The target is an M48 family metallopeptidase from Paracoccaceae.

Target sequence: MGKPLRLSVRFTGTRGCKISMGGSDRVVMTVAEGATSEDRVRWLTDWYRNQLKLRVAPRVGDWSERLDVQVPQWGVRQMRTKWGSCNPDKHLIWVNLELAKKPLQCLDYVILHEMAHFLSRRHNDLFIATLDRHMPGWRQVRADLNALPLIADAG

Starting binder sequence: DEIEEKKEIILKAVREYIKEEGYKQYENFRFEVEVKKNEKSKGNSFDINLYMYSPSGEFSEEAIFFLIAAMFYALDVLDQ

Predicted starting complex, target first:
Amino acid sequence: MGKPLRLSVRFTGTRGCKISMGGSDRVVMTVAEGATSEDRVRWLTDWYRNQLKLRVAPRVGDWSERLDVQVPQWGVRQMRTKWGSCNPDKHLIWVNLELAKKPLQCLDYVILHEMAHFLSRRHNDLFIATLDRHMPGWRQVRADLNALPLIADAG
Amino acid sequence: DEIEEKKEIILKAVREYIKEEGYKQYENFRFEVEVKKNEKSKGNSFDINLYMYSPSGEFSEEAIFFLIAAMFYALDVLDQ
């Protein structure tokens, strides 16, 4: 047995929630006394969004360089039926907030998939070749993502 | 007695969260909880430590996100 991950929760009279890391294996949550369920949902969603944004930004840059495309506009939002989307006309991609809960490989796959649409709007041979070249294992990652039932829809 | 009740509620909530949210990868993980009355607050505040042990001794990068989410769920259960 290795070291555990440790999460410490402390309650305070000040408003809000603060989450801080104490190394690679410790987290401290300081939470307002009297927080409601609605407060906690909001704080958790904000935490996920901020953490996901920190992970998305460098990956979009890296994939833009690898695909030789301009760095797109991007955003994170809750999506009900898709892990991501691409608007080629606006050079814009969206990343589902629920990806904050998934392995980073899933995030890379979604970003690559949506950015490959800047090279091909359809899932044609060029699109598939792009995925095969840049992420040879992408089919397994897609299968893992698609294994979630419709009732586990993020929206 | 109150402390032990809170420990049990938190542990049960974490297991419930694993099942309901489909975190099959954590089904064989071990969890421990410590609860202590917060002496600097005259209210009924408690300090909580939640420990998560991996069978392999290794953790994926997203395990922290799970642990935070599981704790928020447990706090909602405690309020009920």

All structures and binding outcomes described here are computed predictions, not measurements.

The first variant carries the binder substitutions S45→K/F65→L/I68→V. In the starting design, loop residue S45 hydrogen-bonds to target E33. On the second helix, F65 lies against target Y48, Q51, R55 and A100, and I68 against target I19, V27, M29 and W47. Following these substitutions, predicted binding is enhanced, and the variant becomes the template, the design on which further substitutions are made. K45 loses the hydrogen bond, but L65 now reaches target W47, V68 reaches target L7, and binder F72 gains target C17 and I19. Smaller side chains may seat the helix better, although no single substitution can be credited.

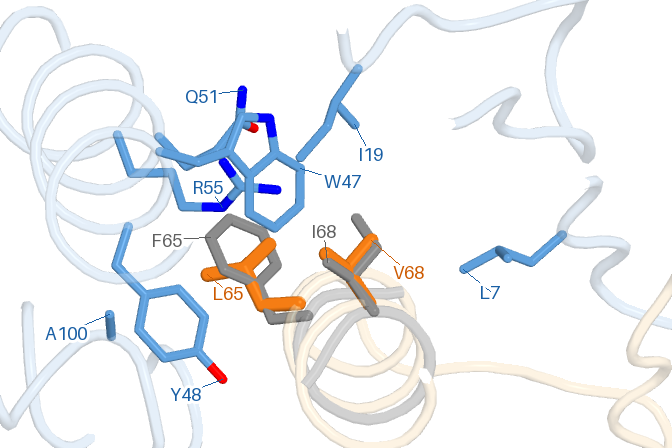
F65→L and I68→V near target L7, I19, W47 and Y48, with old side chains gray, new ones orange and target residues blue. Dashes in these pictures mark polar contacts in a single prediction; the text counts only contacts that most of the models share.

I64→M/V68→I/D79→V alters the same helix, where I64 contacts target V27, V68 contacts target L7, I19 and W47, and D79 forms a salt bridge with target R40. The predicted effect on affinity is strongly detrimental. M64 extends to target L5, D25 and R26, and I68 adds target V27, but V79 only grazes R40. Loss of the charge pair is a plausible cause, perhaps compounded by binder F72 leaving target I19.

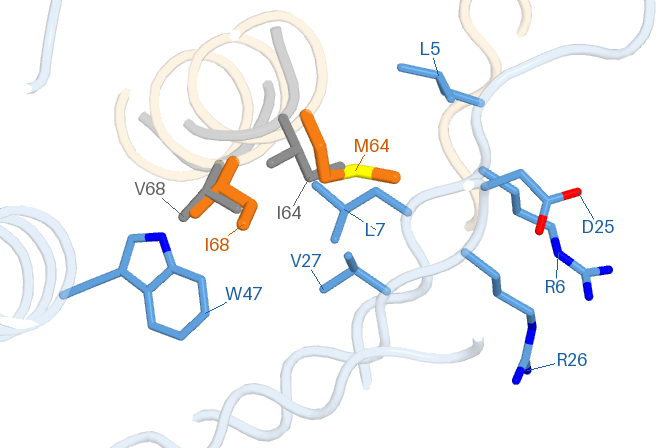
V68→I and I64→M with target L5, L7, D25, R26, V27 and W47.

F66→L changes a helix residue that only brushes target Y48. Following this substitution, the binder is expected to bind less tightly than the template. L66 makes no lasting target contact, and its neighbor L65 loses target A100 and Y48, including a backbone hydrogen bond to the latter. New polar contacts elsewhere, to target Y48 and K102, do not compensate. F66 may act indirectly by holding L65 in position.

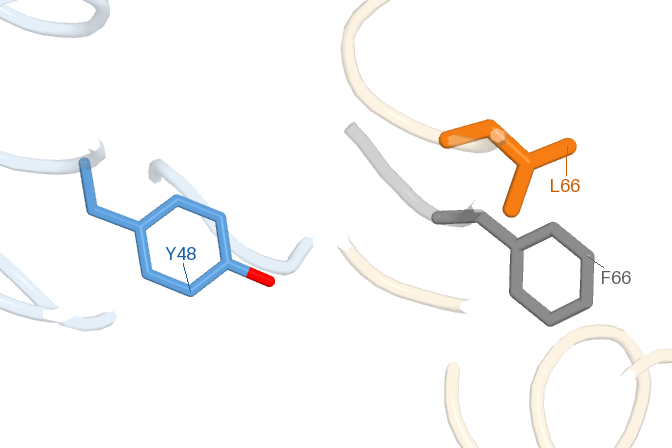
F66→L beside target Y48.

F46→V lies in the binder's second strand, where F46 makes marginal contact with target V9 and F11. In a word, the prediction is neutral, and the template is retained. V46 stays loosely near F11, which suggests that the aromatic ring contributes little to the interface.

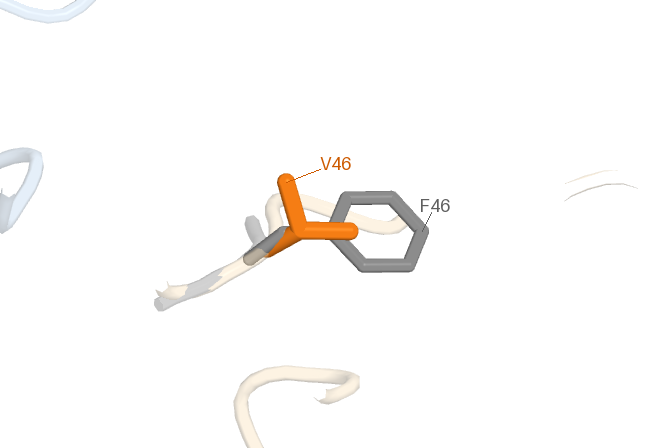
F46→V on the binder, with no target residue close enough to be drawn.

V68→W enlarges the helix residue facing target L7, I19 and W47. This variant's predicted affinity sinks far below that of the template. The modelled placement is too uncertain to assign contacts to W68. The likeliest explanation is that an indole ring is too large for this hydrophobic pocket.

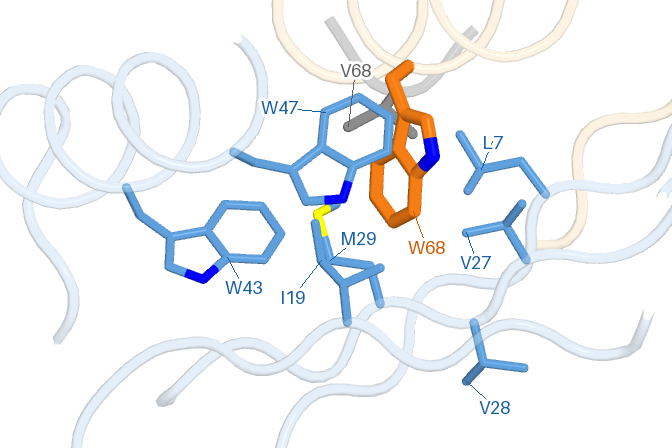
V68→W among target L7, I19, V27, M29, W43 and W47.

E62→Q/L65→Y/D76→H spans the second helix. E62 rests on target K102 and P103, and L65 on target W47, Y48, Q51 and A100, while D76 hydrogen-bonds to target S37 and pairs with target R40. Once these substitutions are introduced, the design becomes a weaker binder in the model. Q62 hydrogen-bonds to the target K102 backbone and Y65 to target R55, but position 65 loses A100 and its backbone bond to Y48. H76 keeps the S37 bond without the salt bridge. These losses probably outweigh the new hydrogen bonds.

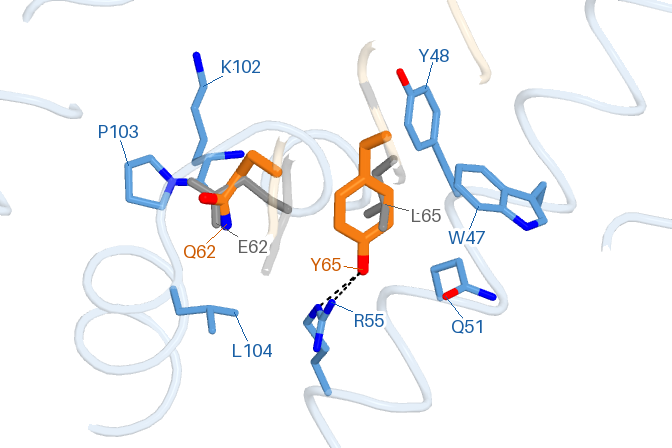
L65→Y and E62→Q with target W47, Y48, Q51, R55, K102 and P103.

L50→W/Y51→W/E62→Y places large aromatics on the strand and helix. L50 pairs with target L7 through the backbone, Y51 covers target P4 and R6, and E62 meets target K102 and P103. Following these substitutions, computed binding is reduced. Strand pairing persists, and Y62 spreads across target A100 to P103. However, binder M52 and L67 lose their packing against target L5, and L65 loses its bond to target Y48, so the added bulk may displace neighboring contacts.

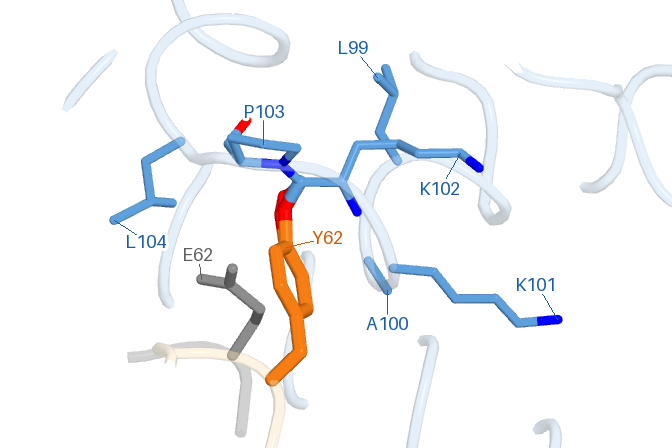
E62→Y beside target residues L99 to L104.

In E62→D/M71→S/L75→Y, the original helix residues contact target K102 and P103 (E62), target L7, V9 and M29 (M71), and target R40 (L75). The expected effect on affinity is severely detrimental. D62 shifts to target L104 and Y75 adds target F11, while S71 keeps only L7. Replacing methionine with a short polar side chain probably leaves a hydrophobic gap, although the other substitutions may share the cost.

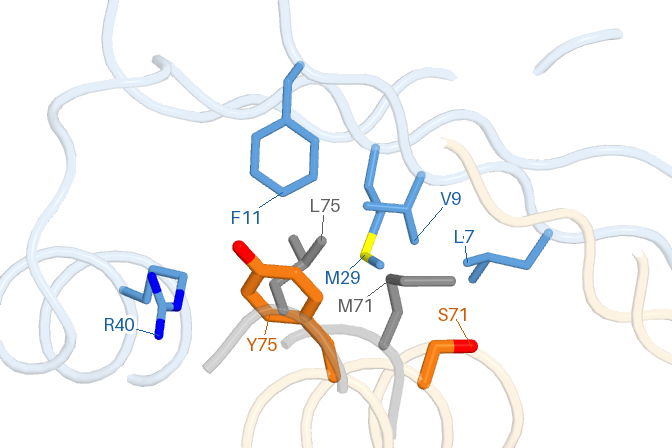
L75→Y and M71→S with target L7, V9, F11, M29 and R40.

F59→M/V68→Y/D76→Y changes a loop residue lying on target P4 and L5, the valine in the target's L7, I19 and W47 pocket, and the aspartate bound to target S37 and R40. Following these substitutions, the binder is predicted to bind much less tightly. M59 retains only L5, Y68 exchanges L7 for target M29, and Y76 loses both polar interactions. Binder L65 also parts from target Y48 and A100. As with tryptophan, an aromatic at position 68 may crowd the pocket, here alongside a lost salt bridge.

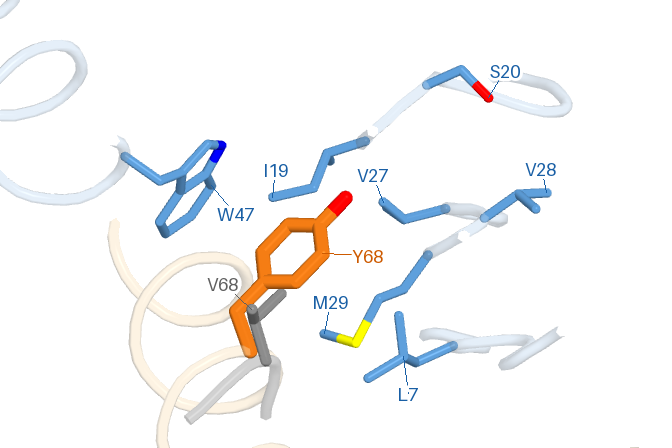
V68→Y among target L7, I19, V27, M29 and W47.

K45→Y replaces a loop residue in only slight contact with target E33. The predicted result is, in a word, neutral, so K45 stays. Y45 lies against target F11 and E33 and hydrogen-bonds to the backbone of target G34. These added contacts bring no evident gain, possibly because the loop is peripheral.

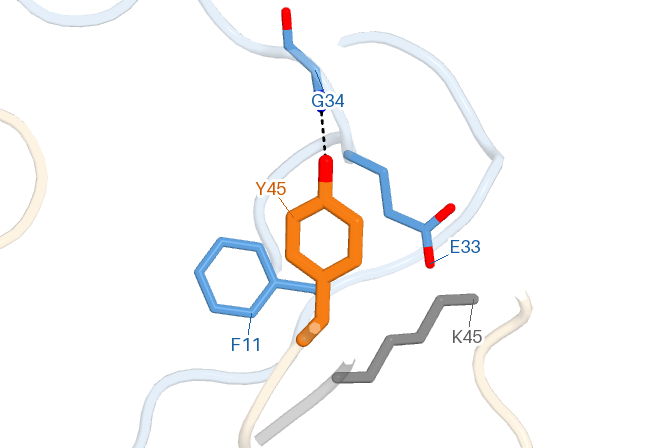
K45→Y near target F11, E33 and G34.

Y51→F removes the hydroxyl from the strand residue covering target P4 and R6. This variant's modelled affinity probably stays level with that of the template, which is kept. F51 contacts the same residues, suggesting that the ring provides the packing and the hydroxyl is dispensable.

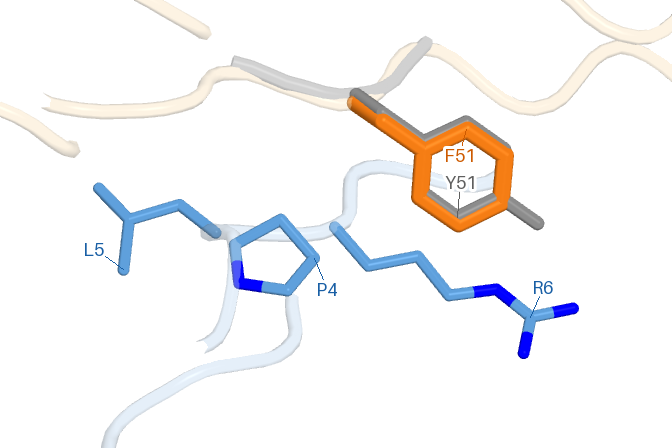
Y51→F beside target P4, L5 and R6.

Y23→R/F46→L/L75→Q involves loop residue Y23, loosely near target Y48 and K101, strand residue F46, at the edge of target V9 and F11, and helix residue L75, against target R40. Once these substitutions are introduced, the design is predicted to be a weaker binder. Q75 adds a hydrogen bond to R40, but R23 brings a positive charge close to K101, and binder L65 loses its bond to Y48. Since position 46 tolerates valine, charge repulsion or the polar residue at 75 is the more likely cause.

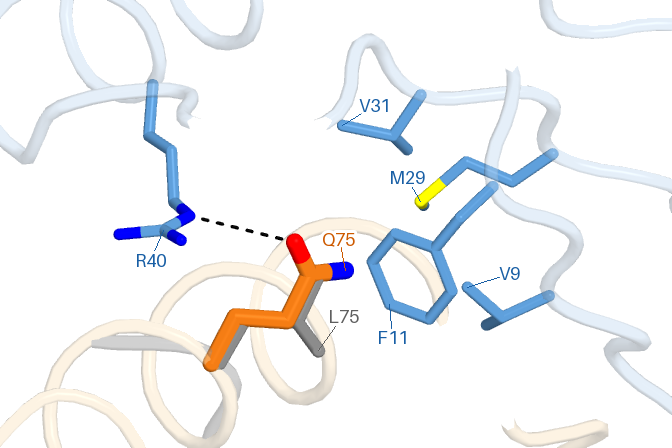
L75→Q with target V9, F11, M29, V31 and R40.

N49→T/L65→A/D76→S alters a strand residue hydrogen-bonded to target S8, the leucine among target W47, Y48, Q51 and A100, and the aspartate at target S37 and R40. Following these substitutions, predicted binding is greatly reduced. T49 preserves the S8 bond, but A65 no longer reaches Q51 or A100, and S76 forms neither polar interaction. Binder A69, F72 and L75 lose target L44, W43 and R40, respectively, which suggests loosening along much of the helix.

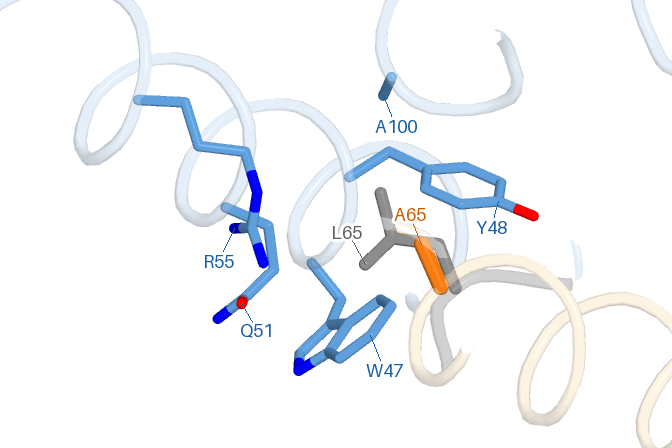
L65→A with target W47, Y48, Q51, R55 and A100.

F59→Y adds a hydroxyl to the loop residue resting on target P4 and L5. No appreciable effect on affinity is expected, and the substitution is not carried forward. Y59 keeps both contacts and hydrogen-bonds to the backbone of target K3. That bond may do little more than replace one to water.

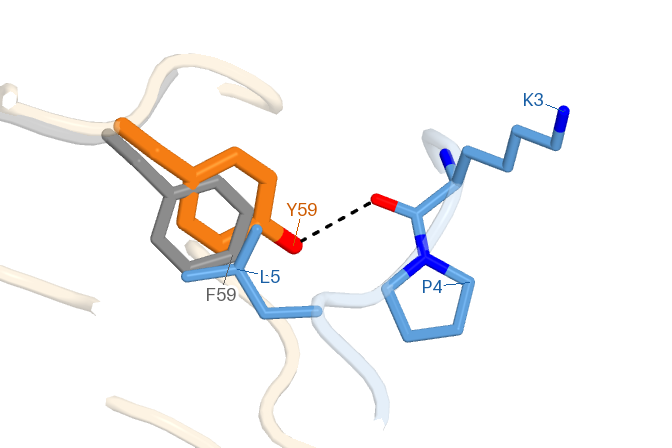
F59→Y beside target K3, P4 and L5.

D76→W changes only the helix residue that hydrogen-bonds to target S37 and forms a salt bridge with target R40. Summed up in a word, predicted binding is worse. W76 merely skims S37, while binder A69 loses target L44 and L75 loses R40. Together with the histidine, tyrosine and serine variants, this suggests that the site prefers a carboxylate, for which bulk is no replacement.

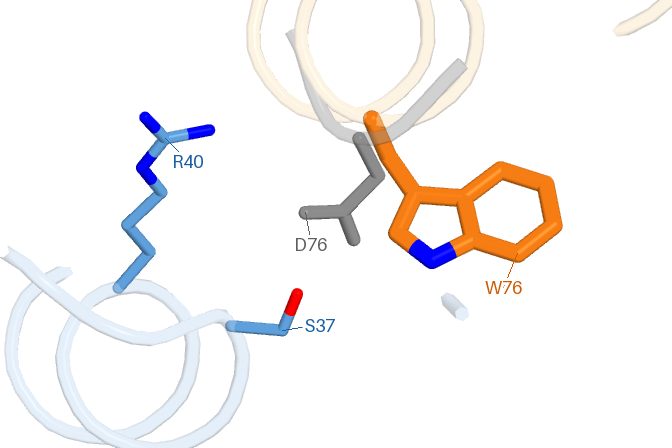
D76→W near target S37 and R40.

In I48→L/L67→I/A69→M, strand residue I48 pairs with target V9, while on the helix L67 contacts target L5 and L7, and A69 contacts target L44 and Y48. This variant's computed affinity probably sinks below that of the template. L48 and I67 preserve their predecessors' contacts. M69 exchanges Y48 for target K101, binder L65 also loses Y48, and V68 loses L7. The long methionine may wedge the helix away from the target, though its effect is not isolated.

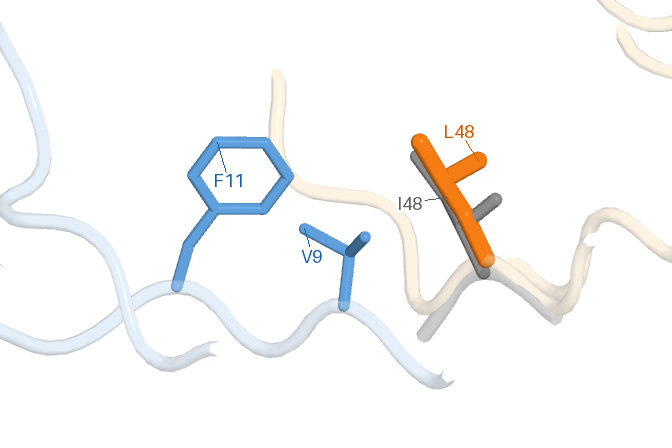
I48→L beside target V9 and F11.

A69→G removes the methyl group that faces target L44 and Y48. Once it is introduced, the design is predicted to be a tighter binder, and it becomes the new template. G69 has little contact with either residue, and binder E21 gains a salt bridge to target K101. Although glycine usually destabilizes helices, the extra room may let the surfaces settle together, consistent with the weaker prediction for the variant containing M69.

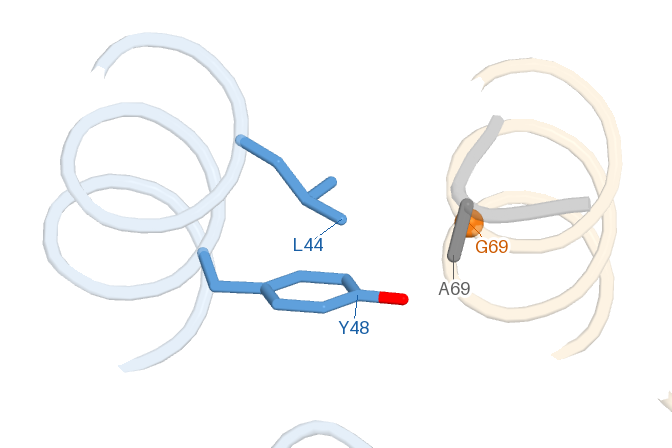
A69→G near target L44 and Y48.

N49→S/Y51→E/L67→A is made on the G69 template, in which N49 hydrogen-bonds to target S8, Y51 covers target P4 and R6, and L67 contacts target L5 and L7. Following these substitutions, modelled binding is reduced. E51 gains a salt bridge with R6, but S49 loses the hydrogen bond, A67 scarcely reaches either leucine, and binder V68 loses L7. Thinner hydrophobic packing probably outweighs the new charge pair.

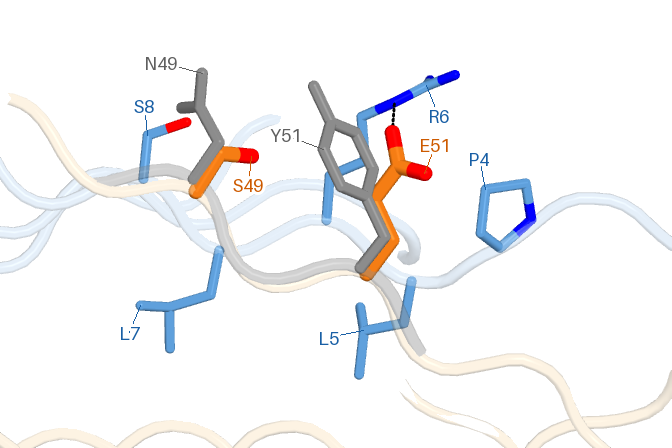
Y51→E and N49→S along target residues P4 to S8.

The best design overall carries S45→K/F65→L/I68→V/A69→G and is predicted to bind far better than the starting design, with a confidently modelled interface.

Final binder sequence: DEIEEKKEIILKAVREYIKEEGYKQYENFRFEVEVKKNEKSKGNKFDINLYMYSPSGEFSEEAILFLVGAMFYALDVLDQ

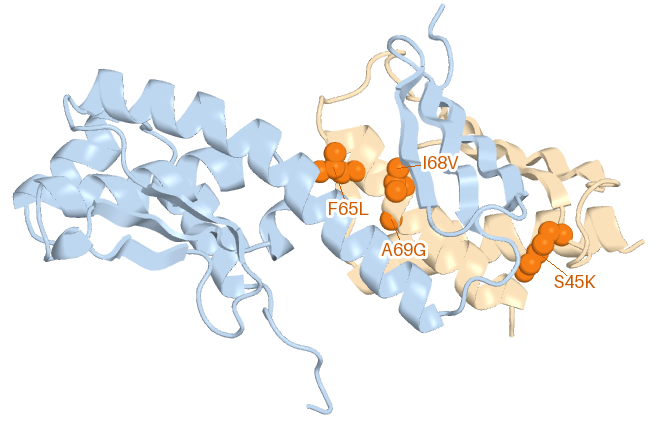
The final complex, with the target pale blue, the binder pale orange and side chains that differ from the start shown as orange spheres.

The predictions favor a binder that combines a paired strand with a closely fitting hydrophobic helix. Binder I48, L50 and M52 form backbone hydrogen bonds with target V9, L7 and L5, while either phenylalanine or tyrosine at binder positions 51 and 59 covers target P4. On the helix, nonpolar I64, L67, M71 and F72 cover the target's hydrophobic face. The favored fit has leucine at 65, valine at 68 and glycine at 69, with F66 apparently in support. Acidic D76 and D79 pair with target R40, and E21 with target K101. Binder positions 45 and 46 appear more permissive.

The predictions disfavor aromatics at binder position 68, leucine at 66 and replacement of D76. On the less direct evidence of combined substitutions, they also disfavor a long side chain at 69, truncation at 65, 67 or 71, loss of D79, and a positive charge near target K101. Added hydrogen bonds and peripheral contacts generally count for less than preserving the helix's packing and its salt bridges to target R40.